# A nanobody against endoribonuclease YoeB

The target is endoribonuclease YoeB from Lactobacillales.

Target sequence: MSDEWVVRVHKEVKKKHIPLLEKVNLLTDYDEVIEILKRNPFTRVRNFEKLNPKHKEIFSMRINSKHRVVYTVDKKSKIVKVWAAWSHYENNVPR

Starting nanobody, numbered sequentially along its chain: EVQLVESGGGLVKPGGSLRLSCAASGRNISFSAMAWFRQAPGKEREFVSAIRISDRTYYADSVKGRFTISRDNAKNSLYLQMNSLRAEDTAVYYCAAARFVYNVRGEEEYAYWGQGTLVTVSS

Computed backbone of the complex, before any changes:
Amino acid sequence: MSDEWVVRVHKEVKKKHIPLLEKVNLLTDYDEVIEILKRNPFTRVRNFEKLNPKHKEIFSMRINSKHRVVYTVDKKSKIVKVWAAWSHYENNVPR
Amino acid sequence: EVQLVESGGGLVKPGGSLRLSCAASGRNISFSAMAWFRQAPGKEREFVSAIRISDRTYYADSVKGRFTISRDNAKNSLYLQMNSLRAEDTAVYYCAAARFVYNVRGEEEYAYWGQGTLVTVSS
């Protein structure tokens, strides 16, 4: 019950972004973001932002000063989809 | 090459304790999610406990309060302290690891597996 939101992840995050985060020792920060998203994706931490265009329900939380997790939220189904976790590889994000 | 080797299994009486160890090589476990699974004869492999890269821990309901997962980064080893053992804890216990997991209970998320160590709880 404490993990109420389902987090789904784009294939490119698993294939490309996770190995990159590992190489620079940022997987711990990424893990903390993922655990926050499972509890409440609207928690105002890690520079929480709603991104443009605002109607598309796109949000971000910082991994560090350089990289961020970019995700969308479906409140009806309580699903969070992670689209990106590496600053130069945000092409997958619906914008 | 990542290798996981479990040890510490054996025969123990109900109410007893055992400490399982999982020695990892080829990967620093301080940067991995790790878990214990078990498989009793004739049953599917089931989740026992996990520790995330952030050190948050998880337990199956059947073992909460009796089992404690921990890791020793200096020894590159994962542990499972098992107290108040019961006959239904009899199983082969497996150590598992992955670079990152989203659902700690999903065995499909873990890329590396040990060969297992047998725990028998019997009078």

Every structure and binding outcome described here is computed rather than measured.

## CDR2 and CDR3 against the target helices

As a result of the binder replacements Arg52Ser and Ile53Leu, predicted affinity decreases sharply. In the parent sequence, meaning the best design so far, Arg52 forms salt bridges with target Asp31 and Glu35, while Ile53 rests against target Leu27, Thr28 and Asp31. The variant has no reliable pose, but serine lacks the charge and reach for those bridges, a plausible cause. The parent sequence stays unchanged unless a trial improves on it.

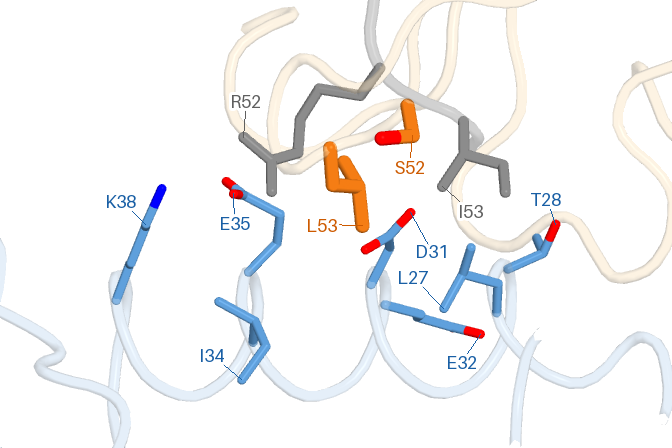
Arg52Ser and Ile53Leu near target Leu27, Asp31 and Glu35, with old side chains gray, new ones orange and target residues blue. The close-ups each come from a single predicted structure, whose polar contacts are dashed; the description keeps to bonds found in a majority of the models.

The model suggests that Arg99Lys with Tyr102Phe leaves affinity far lower than before. Binder Arg99 lies against target Ile18 and Pro19 and pairs with Glu22, while binder Tyr102 hydrogen-bonds to target Tyr30. Lysine keeps the charge without the broad guanidinium group, and phenylalanine keeps the ring without the hydroxyl. Either loss could explain why the variant cannot be placed confidently.

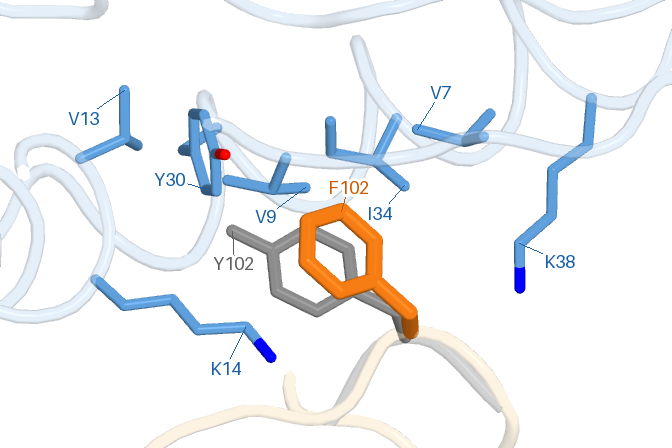
Tyr102Phe, overlaid on the parent pose, near target Val9, Tyr30 and Ile34.

The variant carrying Ile53Leu and Arg99Ala is predicted to associate much less readily than the parent sequence. No dependable complex emerges. Leucine preserves hydrophobic character, whereas alanine cannot bridge to target Glu22, so position 99 is the likelier cause.

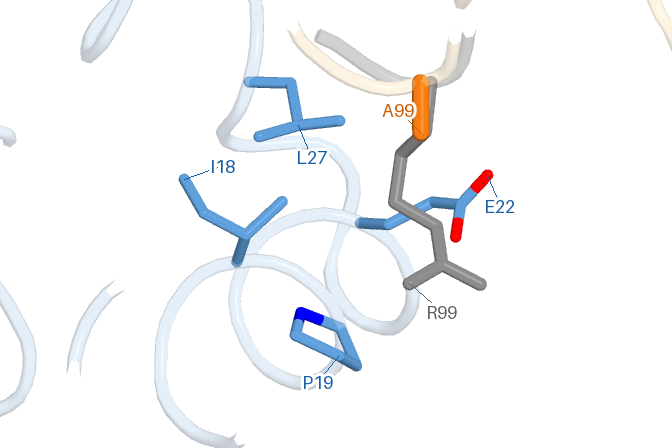
Arg99Ala, overlaid on the parent pose, near target Ile18, Pro19 and Glu22.

With Ile53Leu and Phe100Ile in place, the nanobody is expected to bind about as before, and neither is carried forward. Leu53 keeps the partners of isoleucine. Binder position 100 still meets target Tyr30 and Asp31 but exchanges Ile34 for Ile18 and Leu27. Nearby, binder Ser54 trades a hydrogen bond to target Asp31 for one to Glu35. Binder Tyr58 loses its bond to Glu35, and Arg52 its packing against Asp31. Gains and losses appear to balance.

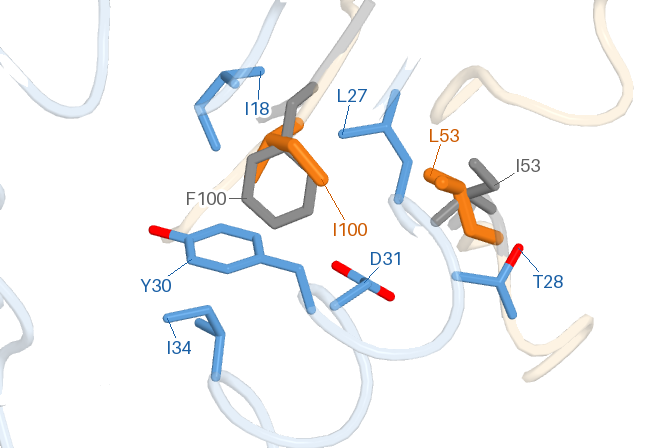
Phe100Ile and Ile53Leu near target Ile18, Leu27, Tyr30 and Asp31.

## The arginines and aromatic rings

As a result of Arg27Lys and Tyr102Gly, computed affinity falls steeply. Binder Arg27 originally forms a salt bridge with target Glu22. Binder Tyr102 sits among target Val9, Lys14, Tyr30 and Ile34 and makes a backbone hydrogen bond with Lys38. Glycine removes the ring and adds flexibility, probably the greater disturbance, although the variant's pose is too uncertain to confirm it.

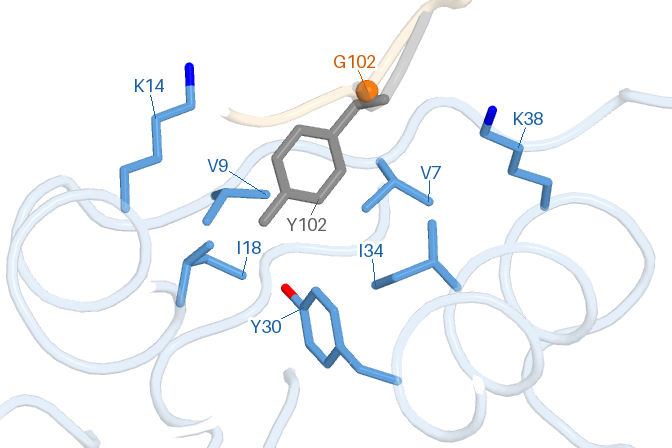
Tyr102Gly, overlaid on the parent pose, near target Val9, Lys14, Tyr30 and Ile34.

Modelling indicates that Arg52Gln with Arg99His leaves affinity much lower. Both arginines face carboxylates on the target's helices, and the variant finds no convincing pose. Glutamine is neutral and histidine mostly so, which suggests that polarity alone cannot stand in for these salt bridges.

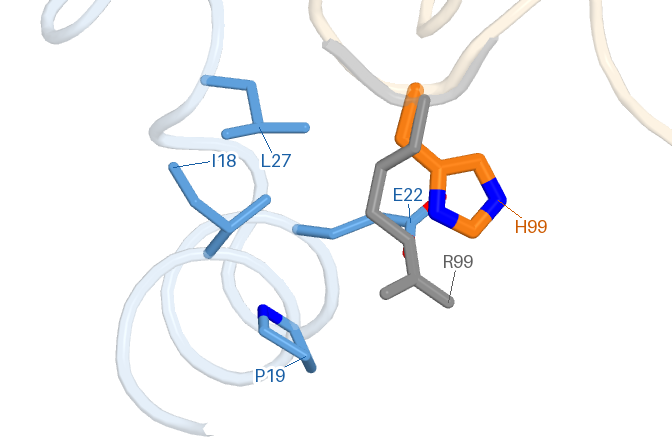
Arg99His, overlaid on the parent pose, near target Pro19 and Glu22.

A binder with Arg52Tyr and Tyr102Trp is predicted to associate far less readily. Tyrosine offers no positive charge to target Asp31 and Glu35, and tryptophan may fit poorly beside target Tyr30 and Ile34. Without a trustworthy structure, both explanations remain open.

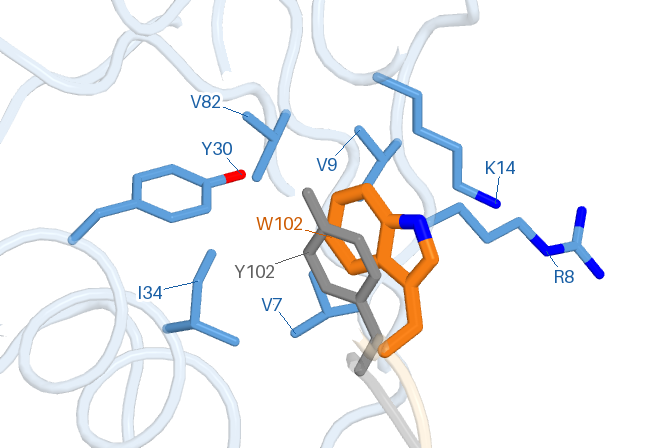
Tyr102Trp, overlaid on the parent pose, near target Val9, Tyr30 and Ile34.

Once Phe31Asn and Phe100Leu are introduced, the modelled binder holds the target much more loosely. Binder Phe31 only grazes target Asn25 and Leu27, and asparagine makes no lasting contact. Leu100 keeps target Tyr30 and Asp31 but swaps Ile34 for Ile18. Binder Arg99 also shifts from target Ile18 and Pro19 to Leu27, and Tyr102 loses target Lys14. The cost may lie in this wider rearrangement of CDR3 contacts.

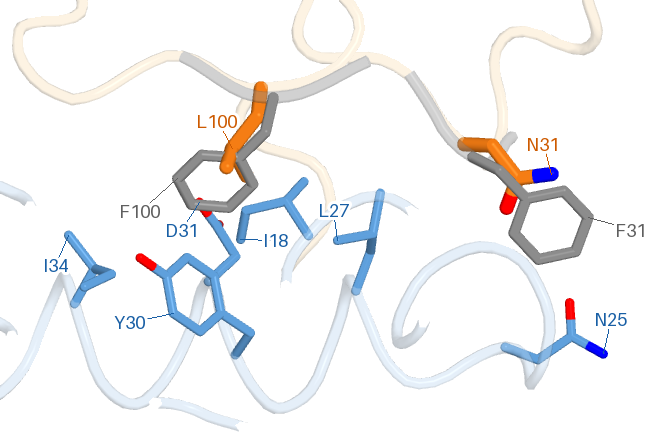
Phe100Leu and Phe31Asn near target Ile18, Asn25, Tyr30 and Ile34.

Following Arg27Tyr and Arg99Lys, predicted affinity drops heavily. This trial alters both arginines that pair with target Glu22, and no credible pose remains. A single lysine seems a poor substitute, although its own effect is not isolated.

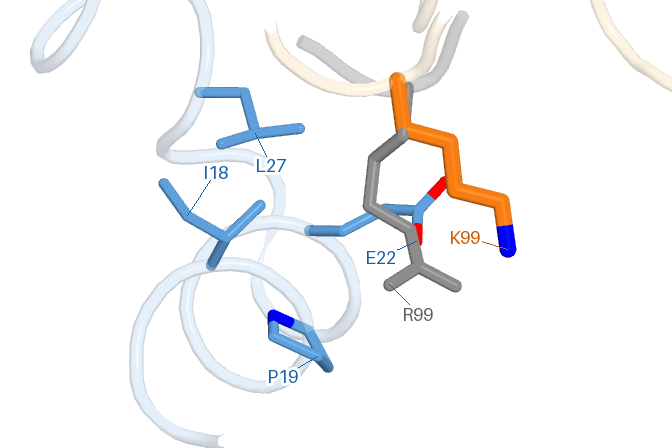
Arg99Lys, overlaid on the parent pose, near target Ile18 and Glu22.

The model suggests that Arg52Lys with Asn103Tyr leaves affinity far below that of the parent sequence. The new contacts cannot be assigned. Lysine may span target Asp31 and Glu35 less well than arginine, or tyrosine may be too bulky where binder Asn103 merely brushes target Lys38.

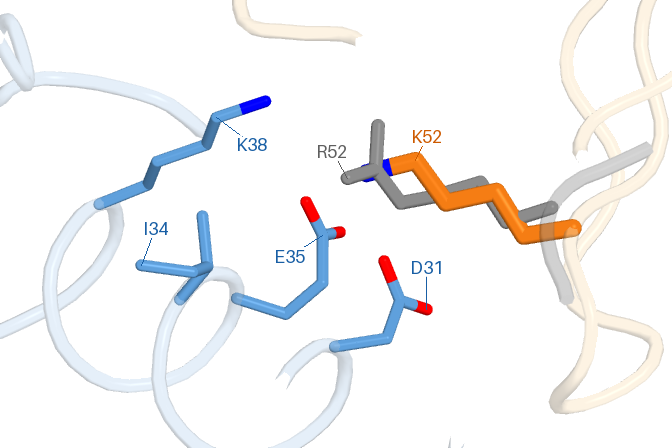
Arg52Lys, overlaid on the parent pose, near target Asp31, Glu35 and Lys38.

## The rim and its neighbouring contacts

The variant with Phe100Ile and Arg105Asp is expected to associate much less readily. Its placement is uncertain. Isoleucine at position 100 is tolerated alongside Leu53, so suspicion falls on Arg105Asp. Binder Arg105 has no persistent target contact, but reversing its charge could disfavor the approach to an acidic surface or reshape CDR3.

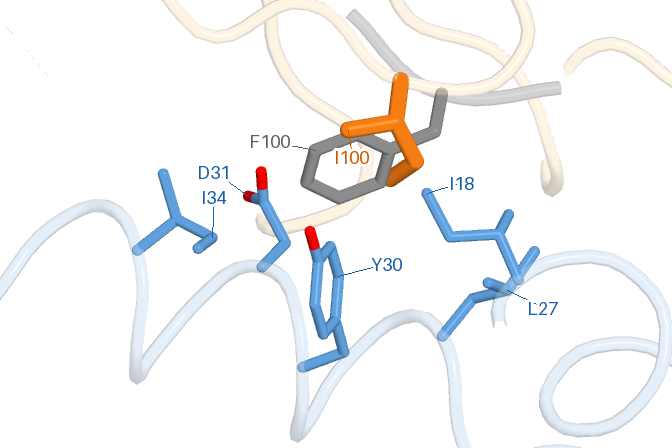
Phe100Ile near target Ile18, Tyr30 and Ile34.

With Asp55Gly and Arg105Asp in place, the nanobody is predicted to bind far more loosely. Neither original residue steadily touches the target and the variant has no reliable pose, so contacts do not explain the result. The recurrence of Arg105Asp adds to the suspicion without proving it.

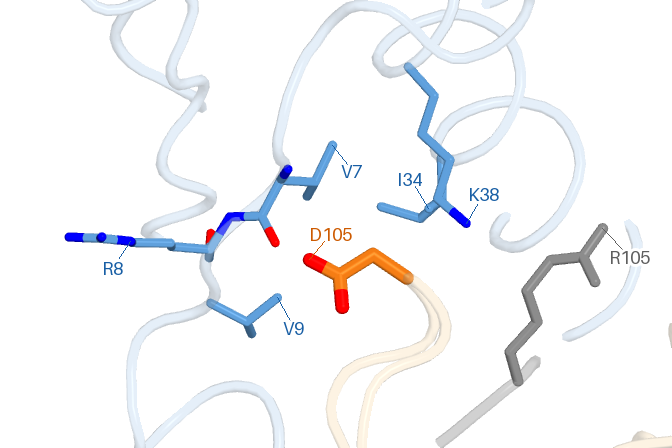
Arg105Asp, overlaid on the parent pose, with target Arg8, Ile34 and Lys38.

As a result of Phe31Ser and Thr57Ile, predicted affinity increases, and both replacements enter the parent sequence. Ser31 gives up the glancing contact with target Asn25 and Leu27, position 57 has no steady partner before or after, and binder Arg99 loses its packing against target Pro19. These contacts do not account for the gain. An effect on loop conformation is possible, but neither replacement can be credited alone.

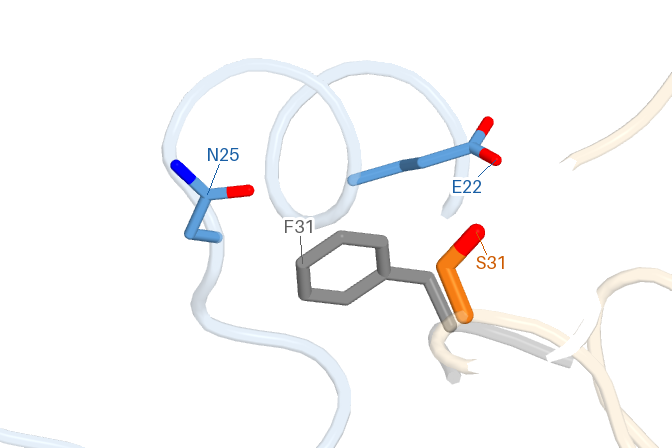
Phe31Ser with target Glu22 and Asn25.

The model suggests that Ile29Val with Ile53Leu leaves affinity higher than in this new parent sequence, and both are kept. Binder position 29 makes no stable target contact in either form. Leu53 retains target Leu27 and Asp31 but releases Thr28, while binder Arg99 regains target Pro19 and adds Leu27. Better seating of that arginine may underlie the gain. Since Ile53Leu also appears in neutral and much poorer variants, any benefit from it seems to depend on context.

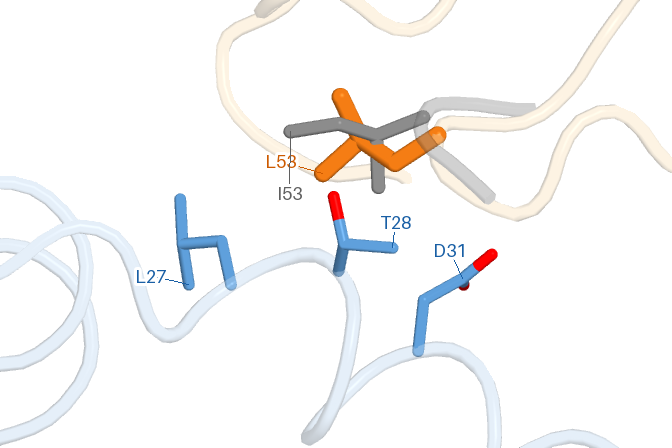
Ile53Leu near target Leu27, Thr28 and Asp31.

## Around target Glu22, Asp31 and Glu35

A binder carrying Arg52Ser and Arg99Ala is predicted to associate far less readily than the updated parent sequence. These short side chains cannot form the arginines' bridges to target Asp31, Glu35 and Glu22, and no well-defined complex results. The earlier gains apparently cannot compensate.

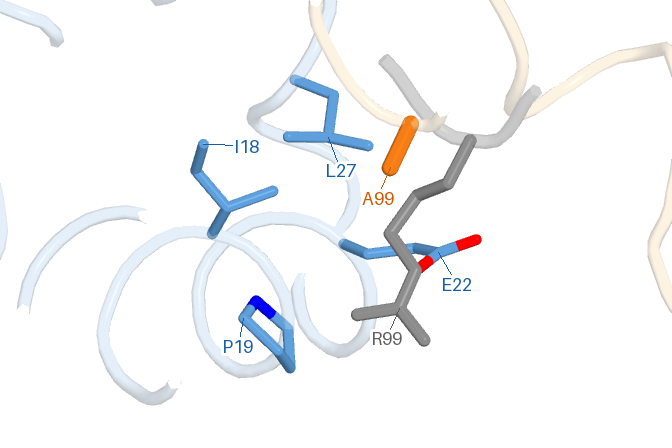
Arg99Ala near target Ile18, Pro19, Glu22 and Leu27.

Once Ser54Arg and Arg99Phe are introduced, computed binding is much looser. Binder Ser54 hydrogen-bonds to target Asp31 through backbone and side chain, whereas arginine only skims Thr28 and Asp31. Phe99 touches target Glu22 without a salt bridge and loses Ile18, Pro19 and Leu27. Binder Arg52 also loses its packing against Asp31 and Glu35. Net charge is unchanged, which suggests that the placement of charge matters.

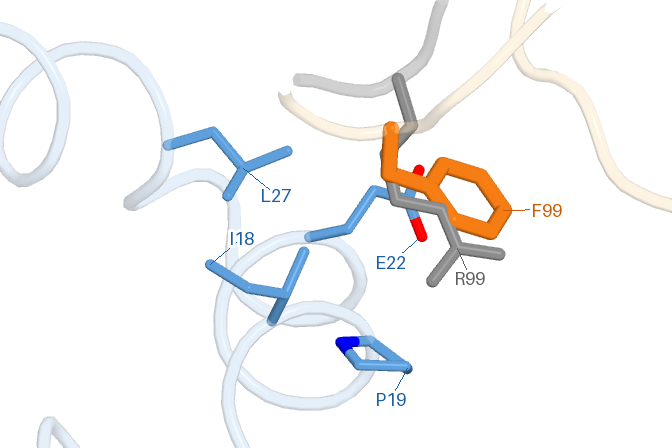
Arg99Phe near target Ile18, Pro19, Glu22 and Leu27.

## The whole interface

The best design carries Ile29Val, Phe31Ser, Ile53Leu and Thr57Ile. It is predicted to bind better than the starting nanobody, and its interface is modelled with moderate confidence.

Final sequence: EVQLVESGGGLVKPGGSLRLSCAASGRNVSSSAMAWFRQAPGKEREFVSAIRLSDRIYYADSVKGRFTISRDNAKNSLYLQMNSLRAEDTAVYYCAAARFVYNVRGEEEYAYWGQGTLVTVSS

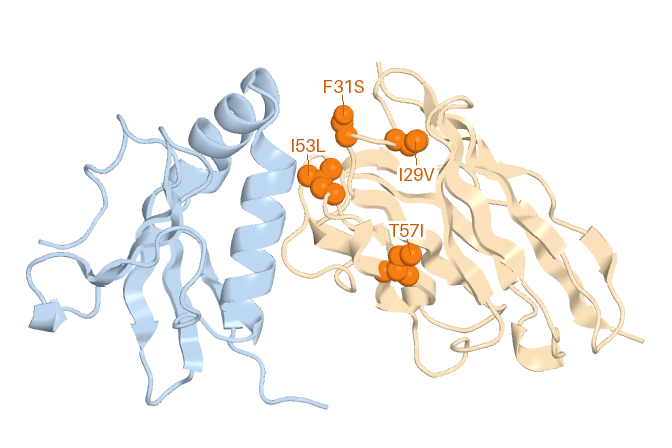
The final complex, with the target pale blue, the binder pale orange and side chains that differ from the start as orange spheres.

The predictions favor a binder that meets the acidic residues of YoeB's helices with arginines: Arg27 and Arg99 at target Glu22, Arg52 across Asp31 and Glu35, and the untested Arg56 at Glu35. Binder Ser54 and Tyr58 add hydrogen bonds to Asp31 and Glu35, respectively. Alongside these, the models favor an aliphatic side chain at position 53 against target Leu27, and Phe100 and Tyr102 against target Tyr30 and Ile34, with isoleucine tolerated at 100 in one pairing.

They disfavor variants that replace Arg27, Arg52, Arg99 or Tyr102, even conservatively, or put aspartate at 105, although paired replacements leave each position's share uncertain. The predicted gains come from changes in CDR1 and CDR2 that leave the salt bridges and central aromatic contacts intact.